Biochemist: The target is a calcineurin-like phosphoesterase domain-containing protein from metagenomes.

Target sequence: MYWFSADFHLGHFNIIEYTNRPFKTIEEMDETIINNFNSVVNKDDIIVHAGDFTLLHNKELIYKKYINRLKGNNLFLRGSHDYWLPKTARHIFEKEINGKFVVVCHYAMRTWARSHWNSFMLYGHSHGRLEPIGKQYDIGVDNNNFYPVSFDQIIEIMKTRSDNPNFIKERK

Starting minibinder: SVDGMTDVDLRARAYDAIEFNLGLTEAEKERMIEALSRLEVVYFEKLPLSAQSRADYETLREILRQ

This is the structural model for those sequences.
Amino acid sequence: MYWFSADFHLGHFNIIEYTNRPFKTIEEMDETIINNFNSVVNKDDIIVHAGDFTLLHNKELIYKKYINRLKGNNLFLRGSHDYWLPKTARHIFEKEINGKFVVVCHYAMRTWARSHWNSFMLYGHSHGRLEPIGKQYDIGVDNNNFYPVSFDQIIEIMKTRSDNPNFIKERK
Amino acid sequence: SVDGMTDVDLRARAYDAIEFNLGLTEAEKERMIEALSRLEVVYFEKLPLSAQSRADYETLREILRQ
């Protein structure tokens, strides 16, 4: 099963006030996000994170406190702040999953690969404040009750959405 | 001024400076990230301050003072 999420901001003191997250402390926030994640994600699942996982820099600390506690196989895309990732970390994930082409990026794209042919674009960064166009969806925790979003949920969401109105038709 | 800031406020200012990349060279950013990386272990694991920790806070002050 594929899962998608973004914008955990683990260990980030100011994010609670900045985005009005319903937590009193960083510890409460971090534990809630991790517990929610582990309550739905299974050992063999694949999770694509669309950036802003943590603003911390110490990779060993990040693994010890956070990553090693997450179930499944976690793939991390670079967002606005992911300095803990290697310089070679990818910004965009593109894959055909069960016959659907899926594009994942920290930032919402105006057009994306196959964006007018029932291709999904999953984004973060906006903390629930950016309205999707076409078959887009904000997979950030702020938009999803601090849970990751399954591919099956994405399929259901996209059933009611049209293709991207901003597509570029090929000449001839 | 950064010389009068508490350790907590100094860290917060450093994260903002890196996040918004205001007036930092790449070398300064790398130095701040290294200092913060060590300090993160100290404050998240509630370790006592060391000579290294004090040097790391001075690195943050030096860079942010400009």

Structural biologist: All structures here, and all verdicts on whether a mutation strengthens, weakens or maintains binding, are computed rather than measured.

Biochemist: What does Glu40→Asp do in the binder's second helix?

Structural biologist: Predicted binding is much weaker. Glu40 lies against the target's Leu56 and His57, hydrogen-bonding to the His57 side chain and the backbone of His57 and Asn58. The variant cannot be placed reliably. Aspartate keeps the charge but is one carbon shorter, so it probably cannot reach the same partners.

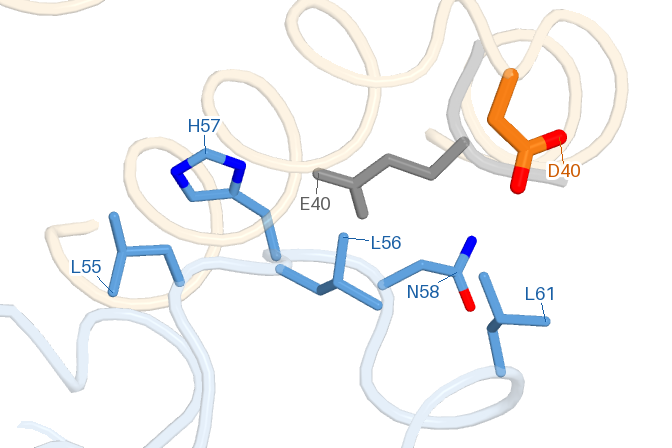
Glu40→Asp, overlaid on the earlier design's pose near target Leu56, His57 and Asn58, with the old side chain gray, the new one orange and target residues blue. Throughout, dashed lines are the polar contacts of just the one model drawn; the text goes by what most predictions agree on, which may be fewer bonds.

Biochemist: And Ile33→Leu, in the same helix?

Structural biologist: Again, predicted binding is far weaker, with no dependable binding mode. Ile33 rests against the target's His57 and Tyr83. Leucine is similarly greasy but branches farther from the backbone, which suggests that shape matters here.

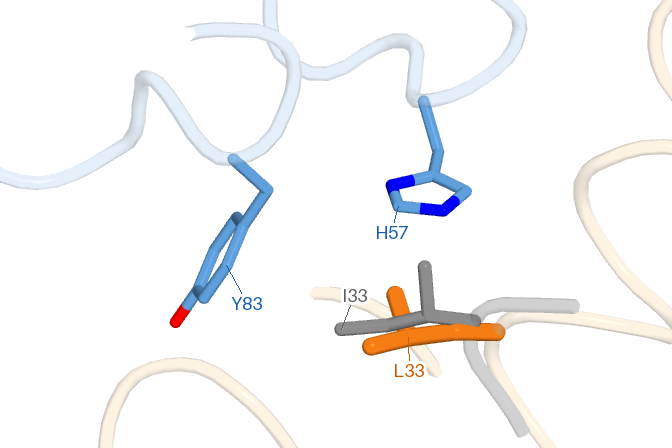
Ile33→Leu beside target His57 and Tyr83.

Biochemist: What about Glu19→Arg + Lys29→Glu + Glu30→Val + Val41→Met?

Structural biologist: They make predicted binding much weaker and leave the pose uncertain. In the original, first-helix Glu19 hydrogen-bonds to the target's His81, and second-helix Lys29 to its Tyr83. Binder positions 30 and 41 make little or no contact. Reversing both charges could disrupt those bonds, but no mutation is isolated.

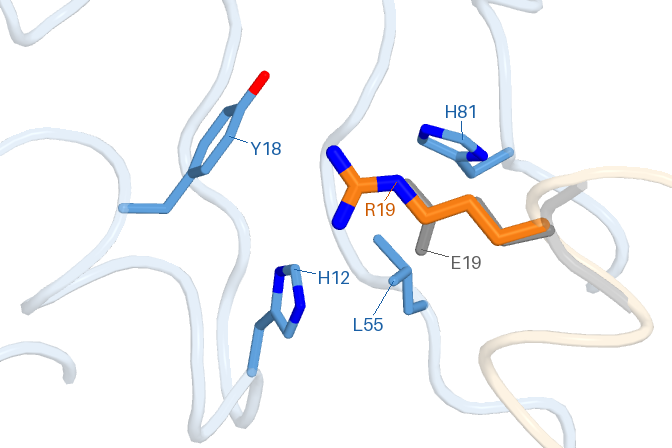
Glu19→Arg, overlaid on the earlier design's pose near target His12, Tyr18, Leu55 and His81.

Biochemist: How does Arg11→Met + Tyr43→Phe + Arg54→Leu fare?

Structural biologist: Predicted binding is stronger, making this the best design so far. None of the old residues has a steady target contact. Now Met11 in the first helix and Phe43 in the second meet the target's Phe13, joined by the binder's Ala12, Tyr15 and Phe44. Third-helix Leu54 stays clear of the target, and binder Lys29 lets go of target Tyr83. A nonpolar cradle for the Phe13 ring plausibly explains the gain, though the credit belongs to the set.

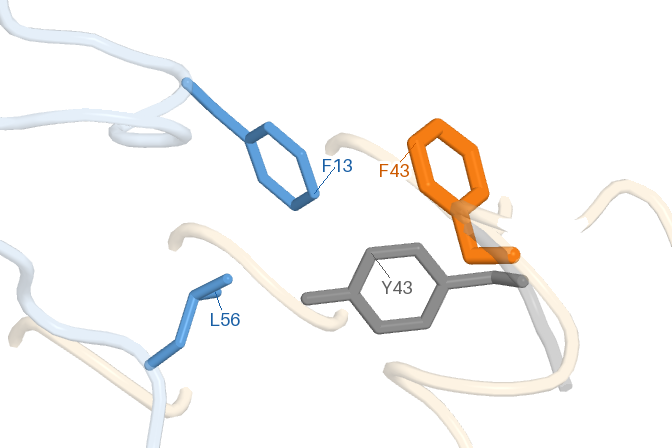
Tyr43→Phe beside target Phe13 and Leu56.

Biochemist: On that design, what comes of Val8→Gly + Ile18→Leu + Val41→Ala + Glu45→Ser?

Structural biologist: Weaker predicted binding, so they are dropped. In the first helix, position 8 loosens its hold on target Phe13, and position 18 on target Tyr83. In the second, Ala41 only grazes target Asn58, Ser45 gives up the salt bridge to target Lys64, and Ser37 loses a hydrogen bond to Asn58. The interface seems to thin in several places at once.

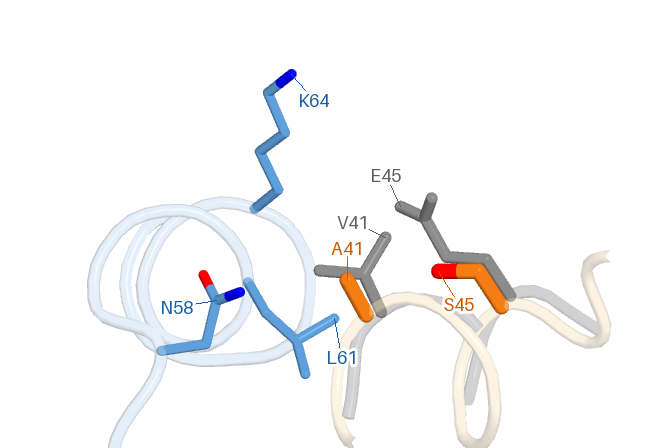
Glu45→Ser and Val41→Ala near target Asn58, Leu61 and Lys64.

Biochemist: And Ile18→Val alone?

Structural biologist: Predicted binding comes out stronger, and Val18 joins the best design so far. The binder's Ile18 leans on target Tyr83, whereas valine only brushes target His57, and binder Ile33 gains contact with Tyr83. Removing a methyl group may let the neighbors settle better, but the contacts offer only that hint.

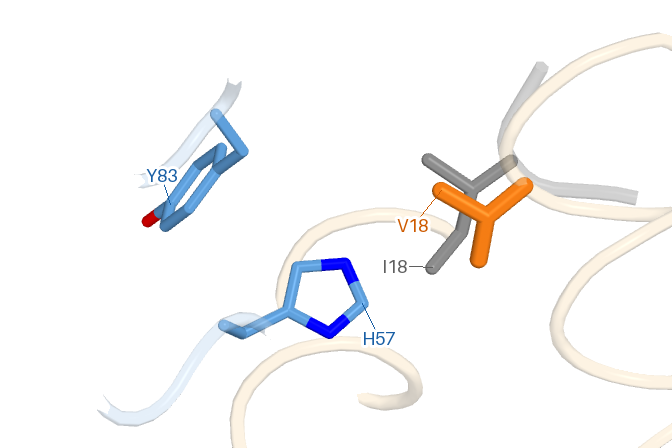
Ile18→Val beside target His57 and Tyr83.

Biochemist: Where does Glu19→Ala + Ile33→Leu + Glu45→Gln lead?

Structural biologist: To much weaker predicted binding. Ala19 still touches target His81 but loses the hydrogen bond, and neutral Gln45 cannot form the salt bridge to target Lys64. Leu33 keeps isoleucine's partners. Despite some new contacts elsewhere, target His57 loses its packing with binder Tyr15 and Leu36 and its side-chain hydrogen bond with Glu40. Any of these losses could contribute.

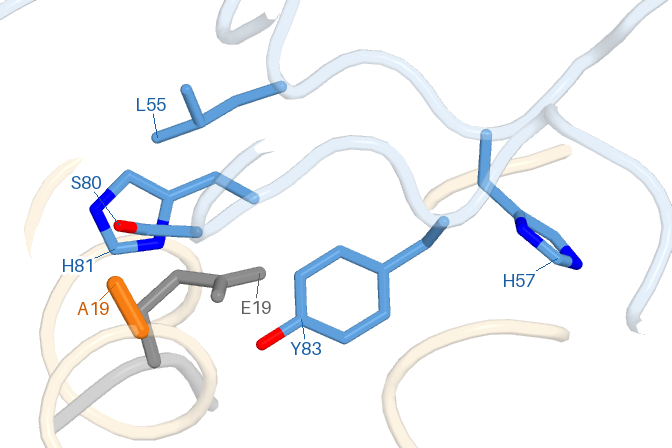
Glu19→Ala near target Leu55, His57, Ser80, His81 and Tyr83.

Biochemist: What happens with Asp16→Asn + Glu40→Asp + Phe43→Tyr?

Structural biologist: Predicted binding becomes far weaker, and no trustworthy pose emerges. First-helix Asp16 hydrogen-bonds to the target's Asn14 and Tyr18, while Phe43 sits against its Phe13. The main suspect, though, is Asp40, which was very costly by itself.

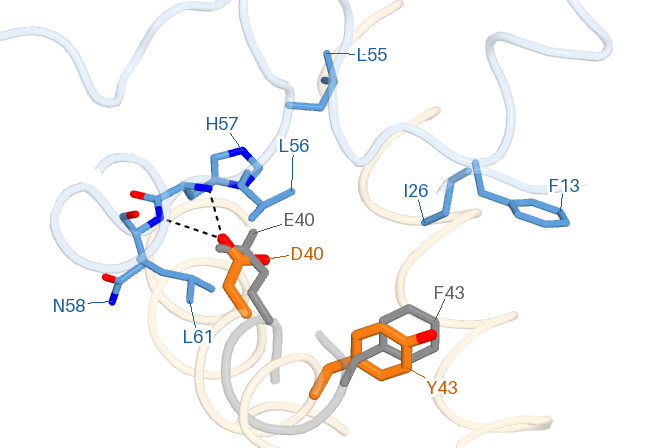
Glu40→Asp and Phe43→Tyr near target Phe13, Leu56, His57 and Asn58.

Biochemist: And Asp16→Thr by itself?

Structural biologist: Predicted binding is essentially unchanged, and the best design so far keeps Asp16. Threonine makes no lasting target contact, giving up the bonds to target Asn14 and Tyr18. Those bonds apparently add little, perhaps because water can satisfy the same groups.

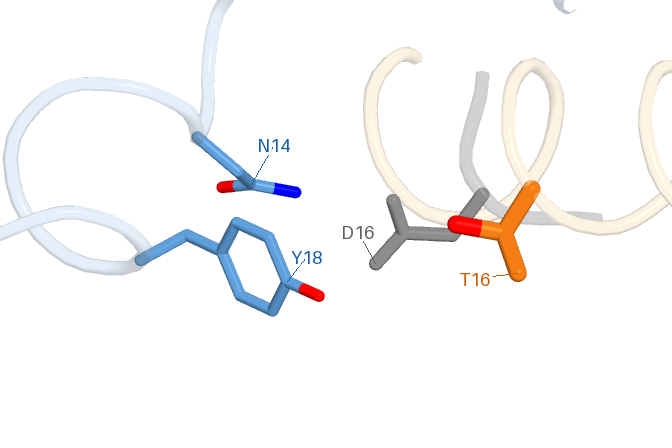
Asp16→Thr beside target Asn14 and Tyr18.

Biochemist: What does Asp16→Leu + Leu36→Met + Glu40→Tyr do?

Structural biologist: It leaves predicted binding much weaker, with the binder's placement unresolved. Second-helix Leu36 and Glu40 normally both meet target His57. Since position 16 can lose its bonds harmlessly, I suspect the changes around that histidine, especially a bulky ring replacing the carboxylate of Glu40.

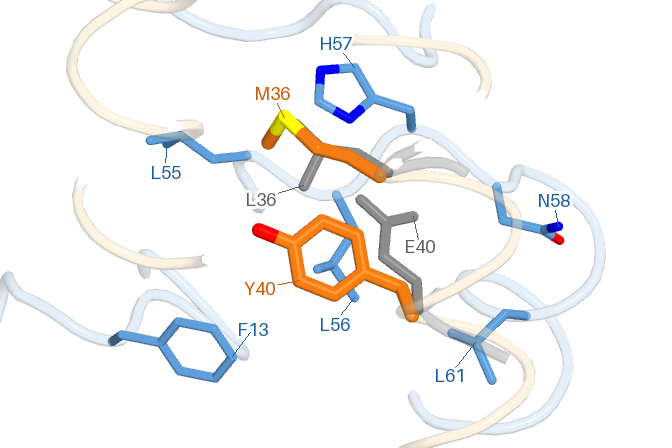
Glu40→Tyr and Leu36→Met, overlaid on the earlier design's pose near target Leu56, His57 and Asn58.

Biochemist: How about Tyr15→Phe + Val18→Ile + Ser37→Gln + Glu40→Ile?

Structural biologist: Predicted binding is far weaker here too, without a reliable pose. In the best design so far, first-helix Tyr15 spans the target's Phe13, Leu55 and His57, and second-helix Ser37 hydrogen-bonds to its Asn58. Isoleucine's side chain cannot make the hydrogen bonds of Glu40, a likely cause, and Ile18 undoes an earlier gain. The separate effects are unknown.

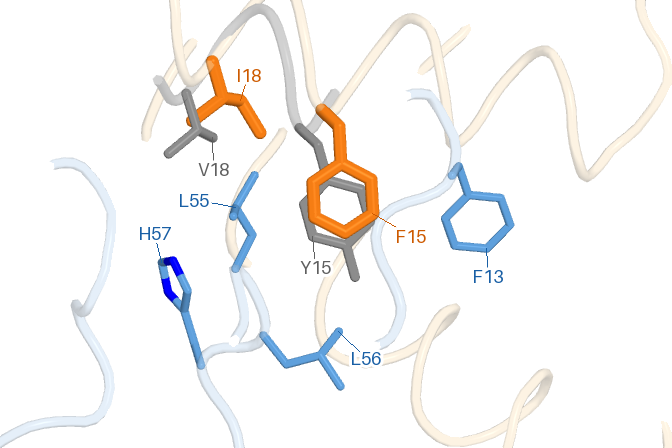
Tyr15→Phe and Val18→Ile near target Phe13, Leu55, Leu56 and His57.

Biochemist: What follows from Ala12→Asn + Asp16→Glu + Glu19→Gln + Leu24→Pro?

Structural biologist: Predicted binding is weaker. The new first-helix residues all find hydrogen bonds: Asn12 to target Asn14, Glu16 to target Tyr18, and Gln19 to target His81. Pro24, in a loop, stays off the interface. However, binder Tyr15 slips off target Phe13, and binder Ile33 off target Tyr83, although Val18 now reaches it. Polar contacts may not make up for disturbed packing.

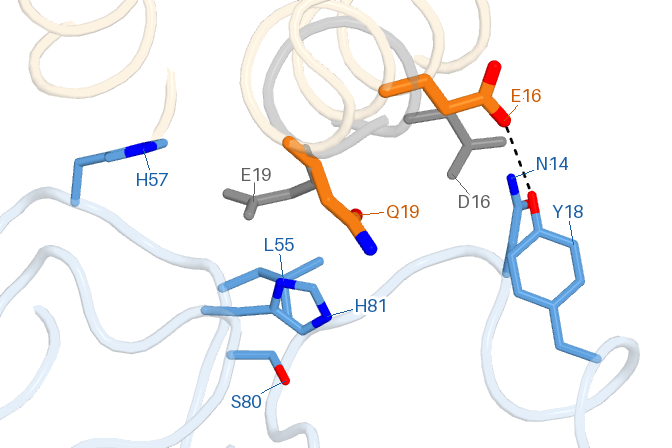
Glu19→Gln and Asp16→Glu near target Asn14, Tyr18 and His81.

Biochemist: And Asp9→Glu, in the first helix?

Structural biologist: That gives weaker predicted binding. Neither side chain steadily touches the target. Binder Val41 loses contact with target Asn58, but the contacts do not really explain the result.

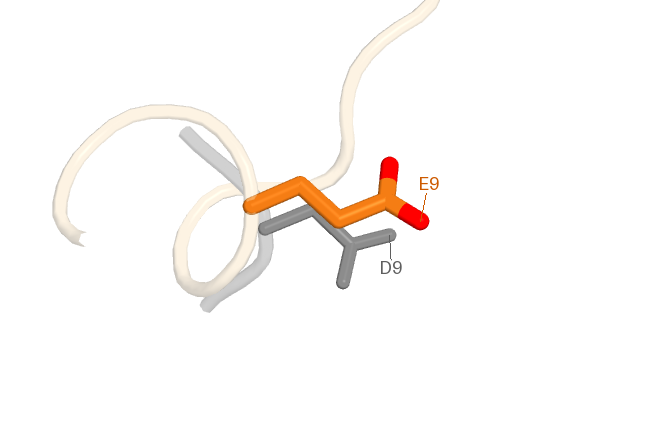
Asp9→Glu, with no target residue close enough to draw.

Biochemist: What about Asp9→Glu + Asp16→Ser + Phe20→Tyr + Lys46→His?

Structural biologist: Predicted binding is stronger, and the whole set enters the best design so far. First-helix Phe20 only skims target His81, whereas Tyr20 lies against it and adds a hydrogen bond. Ser16 keeps a bond to target Asn14 while releasing target Tyr18. Glu9 and the loop residue His46 make no steady contact. The tyrosine hydroxyl is an appealing explanation, though never isolated, and Glu9 may simply be a passenger.

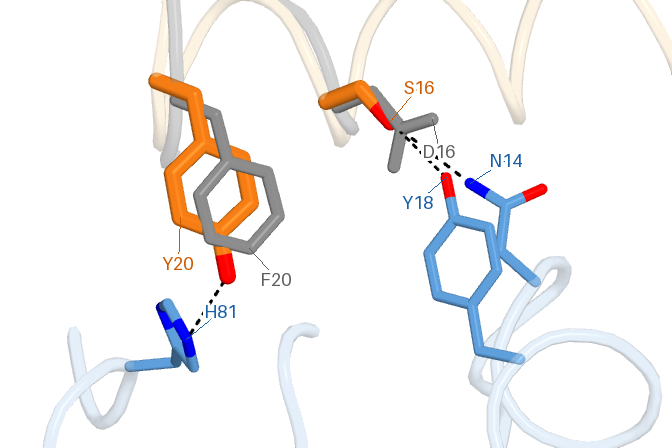
Asp16→Ser and Phe20→Tyr near target Asn14, Tyr18 and His81.

Biochemist: From there, how does Ala12→Lys + Leu36→Ile + Phe43→Leu + Glu45→Tyr do?

Structural biologist: Its predicted binding is much weaker. Lys12 hydrogen-bonds to target Asn14 and Ile36 still meets target His57. But Leu43 hardly reaches target Phe13, which also loses binder Met11. Tyr45 keeps contact with target Leu61 without the salt bridge to Lys64, and binder Glu19 and Tyr20 no longer press against target His81. The cost is probably shared among these losses.

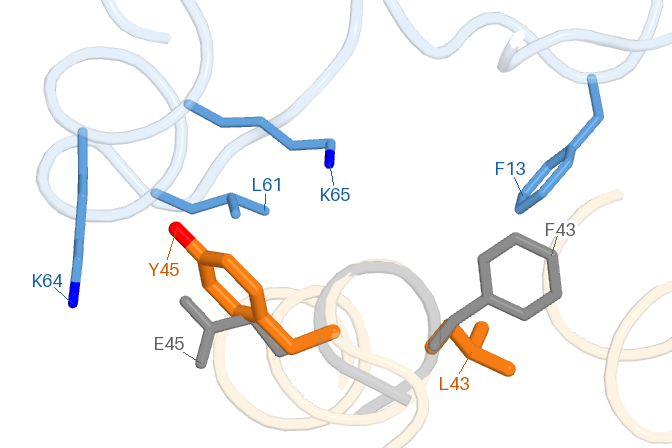
Glu45→Tyr and Phe43→Leu near target Phe13, Leu61, Lys64 and Lys65.

Biochemist: And Val18→Leu + Glu19→Gln + Tyr20→Phe + Phe44→Tyr?

Structural biologist: Much weaker predicted binding results. Phe20 loses hold of target His81, while Gln19 keeps its bond there without the charge. Leu18 gains a backbone hydrogen bond to target Tyr83. Second-helix Tyr44 retains phenylalanine's contacts with target Gly11, Phe13, Leu56, Leu61 and Lys65, and adds a bond to the Gly11 backbone. Losing the Tyr20 hydroxyl may matter, but these contacts do not clearly account for so large a drop.

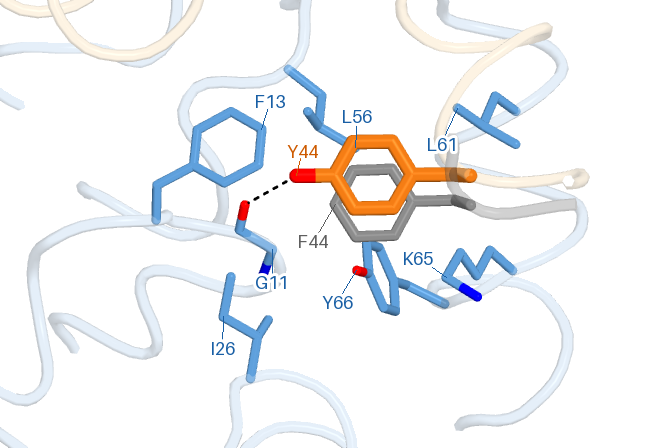
Phe44→Tyr among target Gly11, Phe13, Leu56, Leu61 and Lys65.

Biochemist: Which design is best overall?

Structural biologist: The one carrying Asp9→Glu + Arg11→Met + Asp16→Ser + Ile18→Val + Phe20→Tyr + Tyr43→Phe + Lys46→His + Arg54→Leu. Its predicted binding is far stronger than the starting design's, and its interface is modelled with confidence.

Final sequence: SVDGMTDVELMARAYSAVEYNLGLTEAEKERMIEALSRLEVVFFEHLPLSAQSLADYETLREILRQ

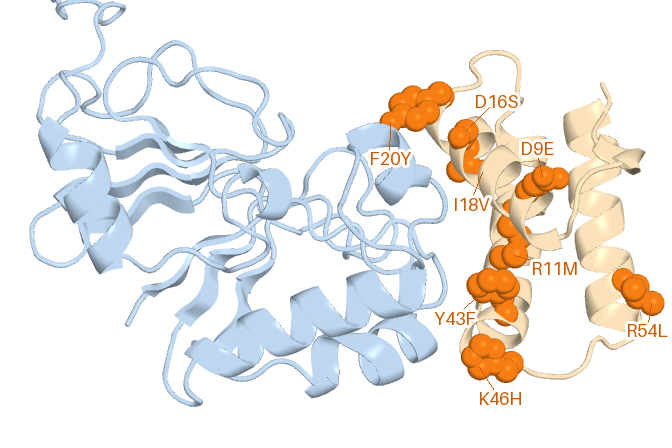
The whole final complex, with the target pale blue, the binder pale orange and side chains that differ from the start as orange spheres.

Biochemist: So what does this target want from a binder?

Structural biologist: The predictions favor a close fit around the target's Leu56, His57 and Asn58. Binder Glu40 supplies a long, hydrogen-bonding carboxylate, supported by the branched Ile33, nonpolar Leu36, small polar Ser37 and aromatic Tyr15. Around target Phe13 they favor nonpolar surfaces from the binder's Val8, Met11, Ala12, Tyr15, Phe43 and Phe44, with Phe44 also reaching target Leu56 and Leu61. On the flanks, binder Glu19 and Tyr20 hydrogen-bond to target His81, and acidic Glu45 pairs with target Lys64. Binder position 18 does better with valine than isoleucine, while position 16 tolerates small polar residues.

The clearest things to avoid are replacing Glu40, even with aspartate, and swapping Ile33 for leucine. Every variant that removes the charge at binder position 19 or 45 also has weaker predicted binding, though always alongside other mutations. Extra hydrogen bonds alone do not ensure a gain in these predictions, particularly when the packing around the target's rings loosens.